Designing a Minibinder against the SecB Chaperone

The target is the preprotein translocase subunit SecB from Halanaerobium, a bacterial chaperone that keeps newly made proteins ready for export. The binder covers a mixed surface on it. Down the middle runs a strand, Phe37 to Thr43, in which greasy residues (Phe37, Ile39, Met41) alternate with polar or charged ones (Ser38, Glu40, Lys42). On one side lie Asp30 and Ile31 of a helix and the loop Asp34 to Glu36. On the other is a long loop, Thr126 to Lys138, that mixes Ile129, Pro130, Phe132 and Pro134 with the acids Asp131 and Asp133.

Target sequence: METINFKDSIIELKNVEYKNIGISQDIIDDIEKDKEFSIEMKTEDNYKIQELNENHVTLEYKRKKYFIPESFYEIEIIVTINYNLECEDPDLDEVKEDIDKNKKQLLLPASTQASLLIAQLTNVDTNKIPDFDPPFYKG

The binder is a minibinder of 67 residues. Its fourth strand, roughly residues 35 to 41, lies along the target's central strand and shares backbone hydrogen bonds with it. Its loops reach toward the long target loop, and its C-terminal helix brings arginines near Glu36.

Starting binder sequence: NIYFRIRPFGVLIIPRPKNYIILIAYRPKDDPRIIRIHFFALDKDASEEEIMEEIEKRVERIEKEQQ

In silico complex, binder last:
């Protein structure tokens, strides 16, 4: 366990989905009827181990940002991080446990990239909503 | 659109043909994983002072509701 090292991260952007929803007429109607309305913006982070062998780990990071009820936009970003493993004959279960224990650190390059992309995507139209989420993994 | 902050709140003013739609975004104390966005509308004839007064009233109300 102590000898497992994750080195030389390589980050690859695999997918960016942006769905422009806008301010729906239903939300506008509710505001005009009741004068006030509240919604929630949520961020969901998930990861999975996409590939694991004696020399290599590929982690797939996914961030989804959306509103309840559905409004403004929906964003999904998928990023992979590739690490070299420095460990002789690794126990796969021990590697998986070590990844889970250290996921915030191991996923930080991907979650940082996702935060930057979301900031760029949400600054380009009239649907801009303030984003207070920090750049780290939120799982 | 006009965006500014009244820390810890984010505020967005969206002008529309017949009104302003105003958003106040904040992170609830009881659930740090979400951002709650409060919406309200003001008539298009509202002055800048009236808009700011209504925003400040709602910020104060939200602060009280969280404590």
């Amino acid at each position: 366990m102590e000898t497992i090292n994750f080195k030389d991260s390589i980050i690859e952007l695999k997918n960016v989905e942006y769905k422009n929803i806008g301010i729906s007429q239903d939300i506008i109607d509710d505001i005009e009827k009741d004068k006030e309305f509240s919604i929630e913006m949520k961020t969901e982070d998930n990861y999975k181990i996409q590939e694991l062998n004696e020399n290599h780990v590929t982690l797939e990071y996914k961030r989804k940002k959306y509103f309840i009820p559905e409004s403004f936009y929906e964003i999904e970003i998928i990023v992979t991080i590739n690490y070299n493993l420095e460990c002789e004959d690794p126990d796969l279960d021990e590697v998986k446990e070590d990844i889970d224990k250290n996921k915030k650190q191991l996923l930080l390059p991907a979650s940082t990239q996702a935060s930057l992309l979301i900031a760029q995507l949400t600054n380009v139209d009239t649907n801009k909503i303030p984003d207070f989420d920090p750049p780290f993994y939120k799982g | 659109n006009i965006y500014f902050r009244i820390r810890p709140f984010g505020v967005l003013i969206i002008p529309r043909p017949k009104n302003y739609i105003i958003l106040i975004a904040y992170r609830p104390k009881d659930d740090p994983r979400i951002i709650r966005i409060h919406f309200f509308a003001l008539d298009k004839d509202a002055s800048e002072e009236e808009i700011m007064e209504e925003i400040e009233k709602r910020v104060e109300r939200i602060e009280k509701e969280q404590q």

Every verdict on binding below derives from a score predicted for the interface, and the structures are modelled too; nothing here is measured. Each variant is compared with the incumbent, the best design so far, which at first is the starting binder.

The first variant carries H38N, in the binder's fourth strand. If H38N is engineered into this binder, the prediction is that the target will find it a nearly unchanged partner. In the incumbent, His38 hydrogen-bonds to the target's Glu36 and Ser38 and packs against Glu36. Asn38 makes only slight contact with Phe37 and Ser38. Asparagine is smaller but still polar and neutral, which may be why the loss is tolerated. The incumbent stays.

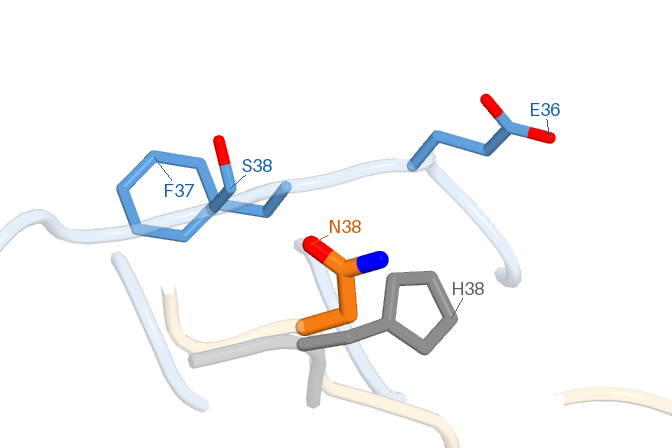
Close-up of H38N, with the old side chain gray, the new one orange and the target's Glu36, Phe37 and Ser38 blue. Here and below, any dashes link polar atoms that lie close in one sampled model; a bond that most other predictions lack is treated as absent in the text.

The next variant is R27N, in a binder loop facing the long target loop. The R27N form of the binder is predicted to grip the target about as tightly. Arg27 forms a salt bridge with Asp133 and hydrogen-bonds to the backbone of Phe132, but it also sits close to Lys138, a like charge. Asn27 has no lasting contact with the target. Perhaps the arginine's attractions and that repulsion roughly cancel. The incumbent stays.

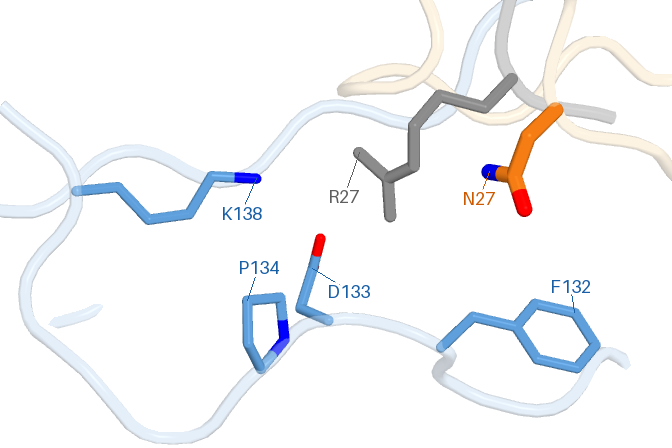
Close-up of R27N beside the target's Phe132, Asp133, Pro134 and Lys138.

Now two mutations come together: F39Y in the fourth strand and R58K in the helix. The binder is altered by F39Y and R58K, and its predicted grip on the target is thereby loosened. Phe39 packs against Ile31, Phe37, Ile39 and Phe72 of the target, and its backbone pairs with Phe37. Arg58 lies near Glu36 with little contact. The model does not place the double mutant reliably, so its new contacts cannot be read. A hydroxyl among greasy neighbors may be unwelcome, but the pair does not separate the two effects. The incumbent stays.

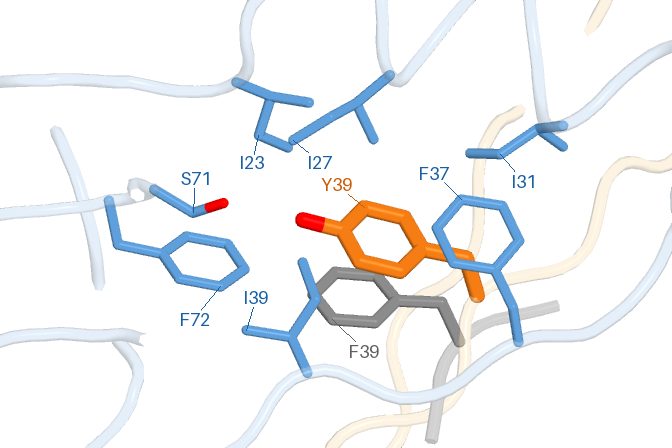
Close-up of F39Y among the target's Ile23, Ile27, Ile31, Phe37, Ile39, Ser71 and Phe72.

I35T changes the fourth strand near its start. What the I35T variant does to predicted binding, relative to the incumbent, is improve it. Ile35 pairs with Met41 through the backbone and packs on Met41 and Phe132. Thr35 keeps the pairing and the Met41 contact but gives up Phe132. The contacts alone do not explain a gain; a small polar side chain may simply suit a site with Asp131 and Asp133 nearby. This variant becomes the incumbent.

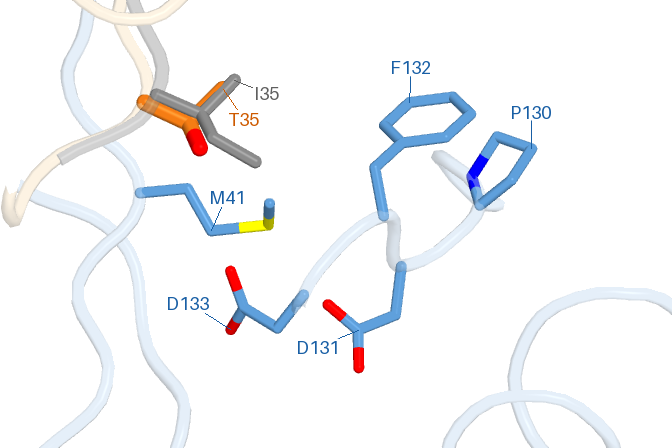
Close-up of I35T with the target's Met41, Pro130, Asp131, Phe132 and Asp133.

R36K keeps a positive charge at the next strand position. The entry for R36K lists its predicted effect on binding as unfavorable. Arg36 packs on the target's Ser38 and forms a salt bridge with Glu40. Lys36 only brushes Ile39 and Glu40, although the neighboring Ile37 gains packing on Ile39. Charge without a firm contact to Glu40 seems not to be enough. The incumbent stays.

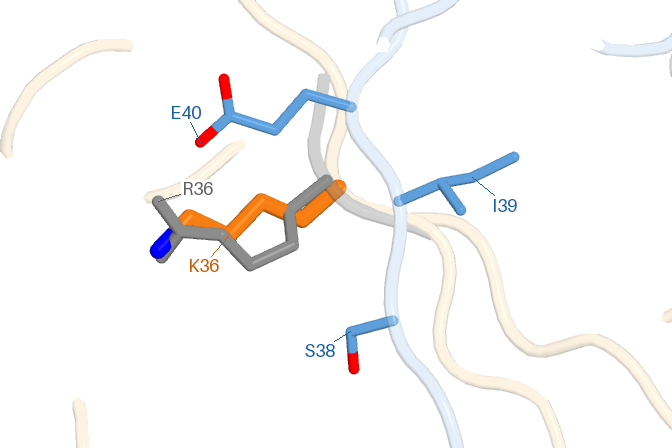
Close-up of R36K beside the target's Ser38, Ile39 and Glu40.

R33Y sits in the loop just before the fourth strand. If R33Y is engineered into this binder, the target is expected to find it a tighter partner. Arg33 has only slight contact with Lys138 in the incumbent. Tyr33 packs on Thr43, Pro134 and Lys138, its side chain hydrogen-bonds to the backbone of Phe136, and its own backbone hydrogen-bonds to Thr43. Nearby, Arg27 now forms a salt bridge with Asp131 and is no longer crowded by Lys138, while Tyr3 and Ile34 each lose a packing contact. An aromatic ring plausibly covers this patch better than a second positive charge beside Lys138. This variant becomes the incumbent.

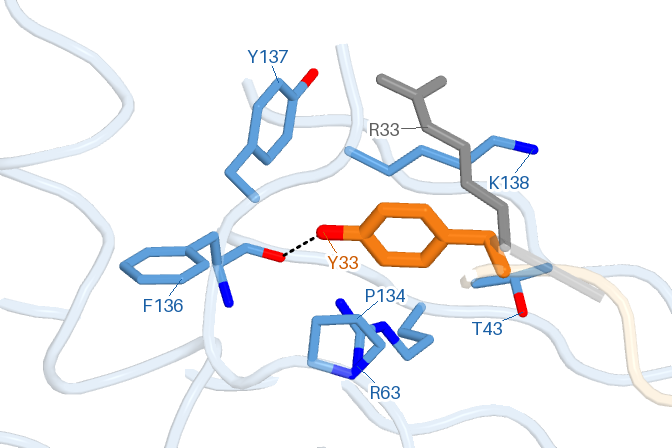
Close-up of R33Y, the old binder laid onto the new pose, with the target's Thr43, Arg63, Pro134, Phe136, Tyr137 and Lys138.

H38D returns to the residue facing Glu36. The H38D form of the binder is predicted to grip the target far less tightly. His38 bonds to Glu36 and Ser38; Asp38 keeps only the hydrogen bond to Ser38. Phe40 stops packing on Glu36, and the salt bridge from Arg61 to Glu36 is gone. A negative charge placed near Glu36 would be expected to repel it. The incumbent stays.

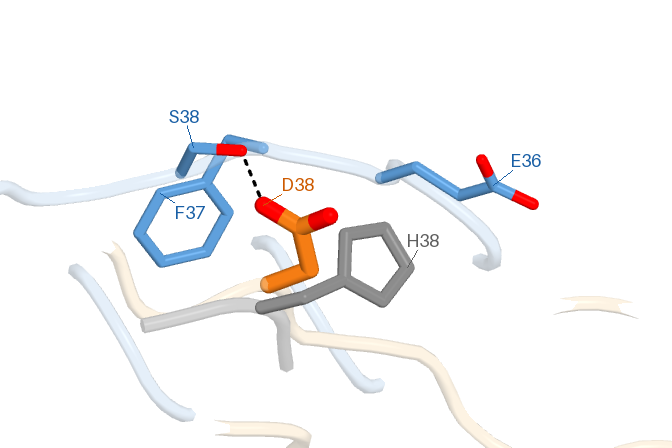
Close-up of H38D with the target's Glu36, Phe37 and Ser38.

H38K puts the opposite charge at the same position. The binder is altered by H38K, and its predicted grip on the target is thereby loosened. Lys38 makes only faint contact with Ser38 and none with Glu36. Arg58 loses its salt bridge to Glu36, and Phe40 and Arg36 lose packing. A positive charge might have been expected to suit Glu36, but the model shows no such bond, and these contacts do not settle why. The incumbent stays.

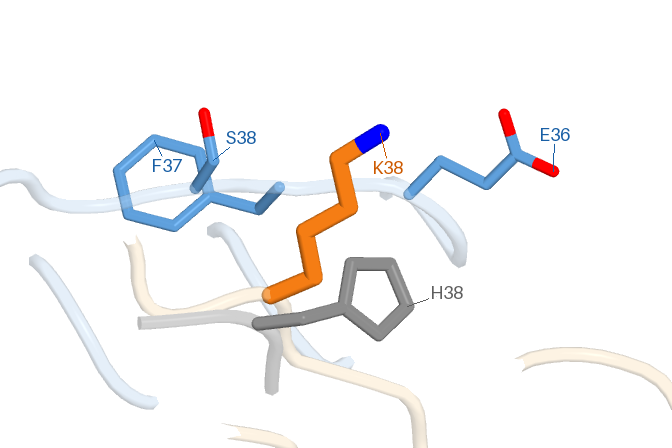
Close-up of H38K with the target's Glu36, Phe37 and Ser38.

I37L is a swap between two greasy side chains in the middle of the fourth strand. What the I37L variant does to predicted binding, relative to the incumbent, is reduce it. Ile37 pairs with Ile39 through the backbone and packs on Ile39 and Ile129. Leu37 keeps all of this and adds Phe67. Elsewhere, Leu23 loses Phe72, Arg36 loses Ser38 and His38 loses its bond to Glu36. The local contacts do not explain the drop. The incumbent stays.

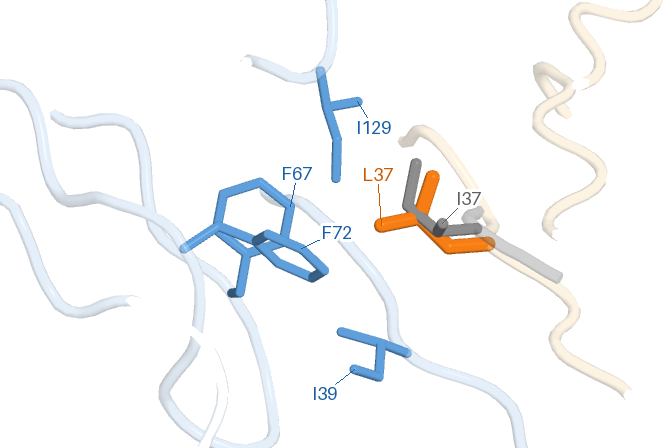
Close-up of I37L with the target's Ile39, Phe67, Phe72 and Ile129.

I34L and T35K come together where the loop enters the fourth strand. The entry for I34L with T35K lists its predicted effect on binding as close to null. Ile34 packs on Glu40, while Leu34 touches Glu40, Met41 and Lys42 only lightly. Thr35 hydrogen-bonds to Asp131; Lys35 forms a salt bridge with it instead, adds a bond to the backbone of Pro130 and keeps the Met41 contacts. The gain at 35 may be offset by the loss at 34, though the pair cannot show this. The incumbent stays.

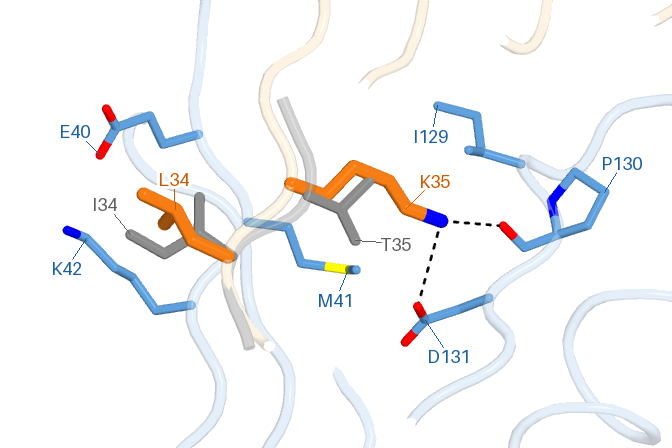
Close-up of T35K and I34L with the target's Glu40, Met41, Lys42, Ile129, Pro130 and Asp131.

R36Q removes the charge that faces Glu40. If R36Q is engineered into this binder, the target is expected to find it a much looser partner. Arg36 packs on Ser38 and Glu40 and forms a salt bridge with Glu40. Gln36 keeps a hydrogen bond and packing at Glu40 but loses the salt bridge and Ser38. A neutral side chain probably cannot replace the charge pairing. The incumbent stays.

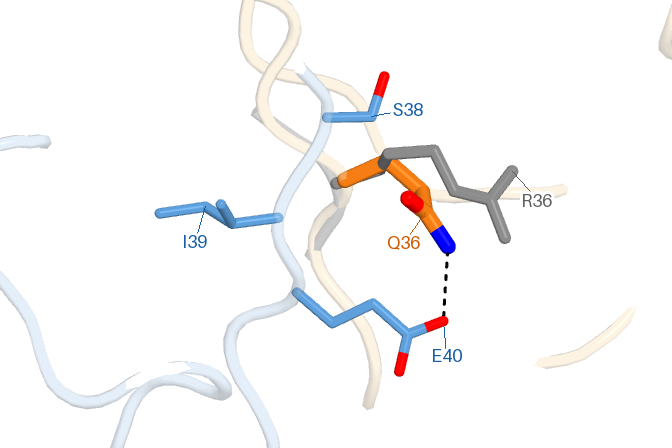
Close-up of R36Q beside the target's Ser38, Ile39 and Glu40.

L12N in the second strand is joined by R58A in the helix. The form of the binder with L12N and R58A is predicted to grip the target less tightly. Leu12 packs on the target's Lys128; Asn12 only grazes Asn127 and Lys128. Arg58 forms a salt bridge with Glu36, and Ala58 touches nothing lasting. Losing a charge pair is a plausible cost, but the two mutations are not separated. The incumbent stays.

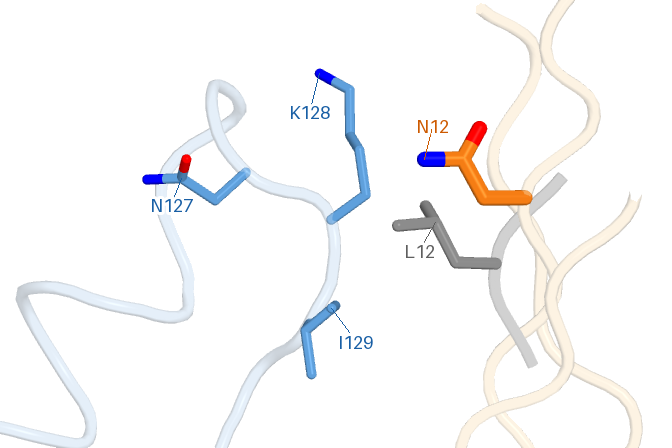
Close-up of L12N with the target's Asn127, Lys128 and Ile129.

L23I, in the third strand, is paired with F39L, in the fourth. The binder is altered by L23I and F39L, and its predicted grip on the target is thereby kept about as it was. Ile23 retains Phe72 but loses Ile129. Leu39 still packs on Ile31, Phe37 and Ile39 and keeps its backbone pairing with Phe37, while losing Ile27 and Phe72. Both sites stay greasy, which may be why little changes. The incumbent stays.

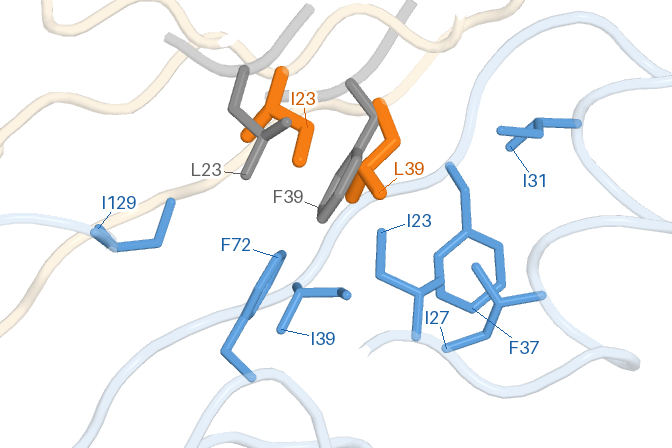
Close-up of F39L and L23I with the target's Ile23, Ile27, Ile31, Phe37, Ile39, Phe72 and Ile129.

A41T lies at the far end of the fourth strand. What the A41T variant does to predicted binding, relative to the incumbent, is reduce it. Ala41 hardly meets Ile31. Thr41 packs on it and adds backbone pairing with Lys35, while Arg36 loses its packing on Ser38. More local contact accompanies a worse prediction, so the contacts do not explain this result. The incumbent stays.

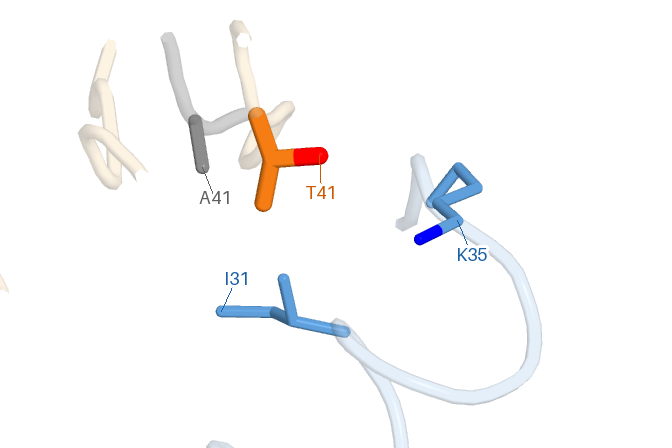
Close-up of A41T with the target's Ile31 and Lys35.

R36L places a greasy side chain opposite Glu40. The entry for R36L lists its predicted effect on binding as unfavorable. Leu36 still packs on Glu40, but the salt bridge and the Ser38 contact of Arg36 are gone. A side chain that can neither pair with nor hydrogen-bond to an acid is likely a poor match here. The incumbent stays.

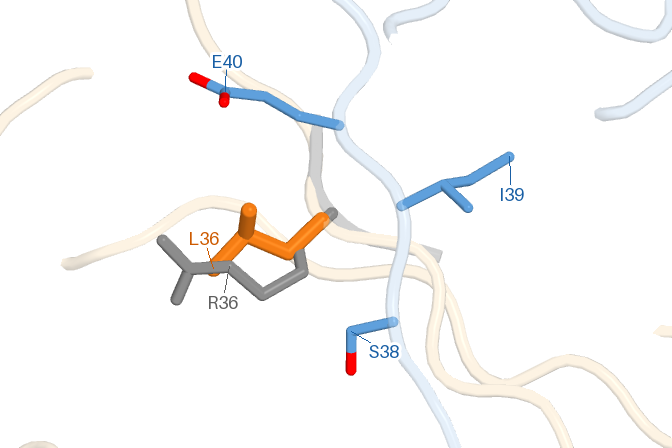
Close-up of R36L beside the target's Ser38, Ile39 and Glu40.

R27M and T35F together alter the side facing the long target loop. If R27M and T35F are engineered into this binder, the target is expected to find it a looser partner. Arg27 forms salt bridges with Asp131 and Asp133 and bonds to the backbone of Phe132; Met27 has no steady contact. Phe35 keeps the pairing and packing with Met41 but loses the hydrogen bond to Asp131. Two greasy replacements near two acids may be the trouble, though neither is tested alone. The incumbent stays.

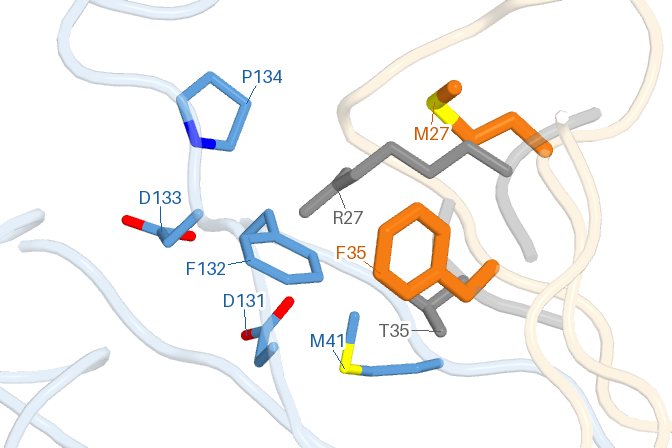
Close-up of T35F and R27M with the target's Met41, Asp131, Phe132, Asp133 and Pro134.

L23G strips the side chain from a third-strand residue. The L23G form of the binder is predicted to grip the target about as tightly. Leu23 packs on Phe72 and Ile129, and Gly23 has no steady contact. Leu12 picks up Phe72 and Ile21 picks up Glu32, which may compensate, although Arg36, His38 and Phe40 each lose a contact. The incumbent stays.

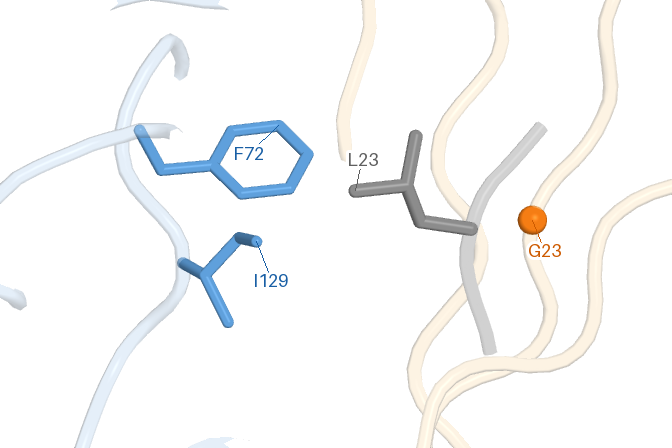
Close-up of L23G with the target's Phe72 and Ile129.

R58H tests the helix arginine by itself. The binder is altered by R58H, and its predicted grip on the target is thereby loosened. Arg58 forms a salt bridge with Glu36, while His58 scarcely reaches it. Arg27 also loses Asp131, and Tyr33 loses its backbone bond to Thr43. The lost charge pair is a likely contributor. The incumbent stays.

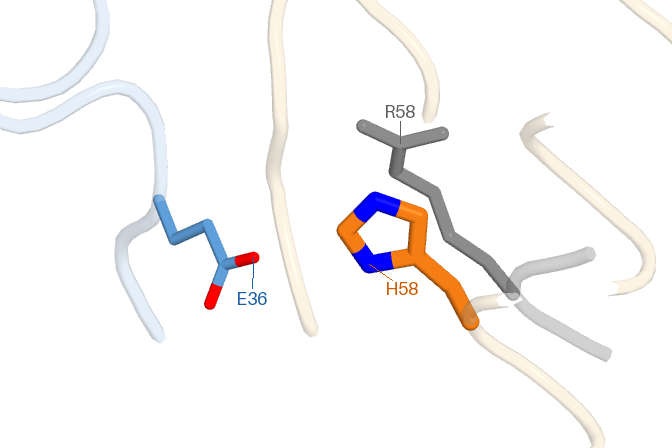
Close-up of R58H with the target's Glu36.

I34T and A41F change the two ends of the fourth-strand region. What the variant with I34T and A41F does to predicted binding, relative to the incumbent, is improve it by a large margin. Thr34 keeps Glu40 and adds packing and a hydrogen bond to Lys42. Phe41 packs on Ile31, Asp34, Lys35 and Phe37, where Ala41 had almost nothing. Asp31 of the binder gains a salt bridge with Lys42, while Leu23 and Phe39 lose Phe72. A large aromatic side chain plausibly fills space that alanine leaves open, but the gain belongs to the pair. This variant becomes the incumbent.

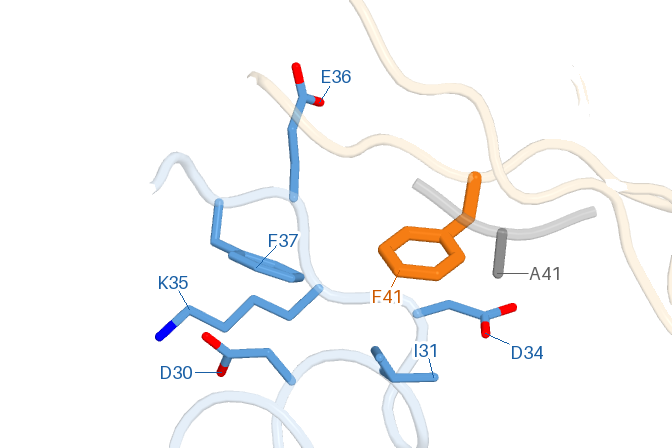
Close-up of A41F with the target's Asp30, Ile31, Asp34, Lys35, Glu36 and Phe37.

The last incumbent is the best design overall, and it is predicted to bind far better than the starting binder. It carries R33Y, I34T, I35T and A41F.

Final binder sequence: NIYFRIRPFGVLIIPRPKNYIILIAYRPKDDPYTTRIHFFFLDKDASEEEIMEEIEKRVERIEKEQQ

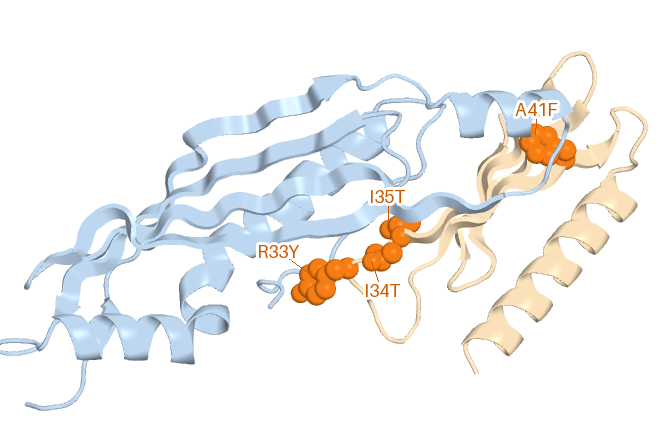
The whole final complex, target pale blue and binder pale orange, with the side chains that differ from the start as orange spheres.

What does this target want from a binder? The predictions favor a strand laid along Phe37 to Thr43, with charges matched at its edges. Position 36 is the clearest case: arginine facing Glu40 is preferred to lysine, glutamine and leucine alike. Near Glu36, arginine at 58 is favored, since histidine alone weakens the prediction. At 38, histidine or asparagine is acceptable, lysine is worse, and aspartate is the one to avoid most.

Toward the long loop, tyrosine at 33 is favored over arginine, and threonine at 35 over isoleucine. Lysine at 35 may also serve, though it was tried only alongside I34L. Arg27 makes good contacts with the acids, yet asparagine did about as well in the starting binder, so its value is uncertain.

Along the greasy side, isoleucine at 37 is favored over leucine. Position 39 seems to accept leucine, while tyrosine there is doubtful, each judged only in a pair. Position 23 looks forgiving. At 41, phenylalanine is promising and threonine is not, but phenylalanine's benefit cannot be separated from that of threonine at 34. The broad advice the predictions favor is to match the acids with well-placed arginines, cover the greasy patches with fitting side chains, and keep negative charge away from Glu36.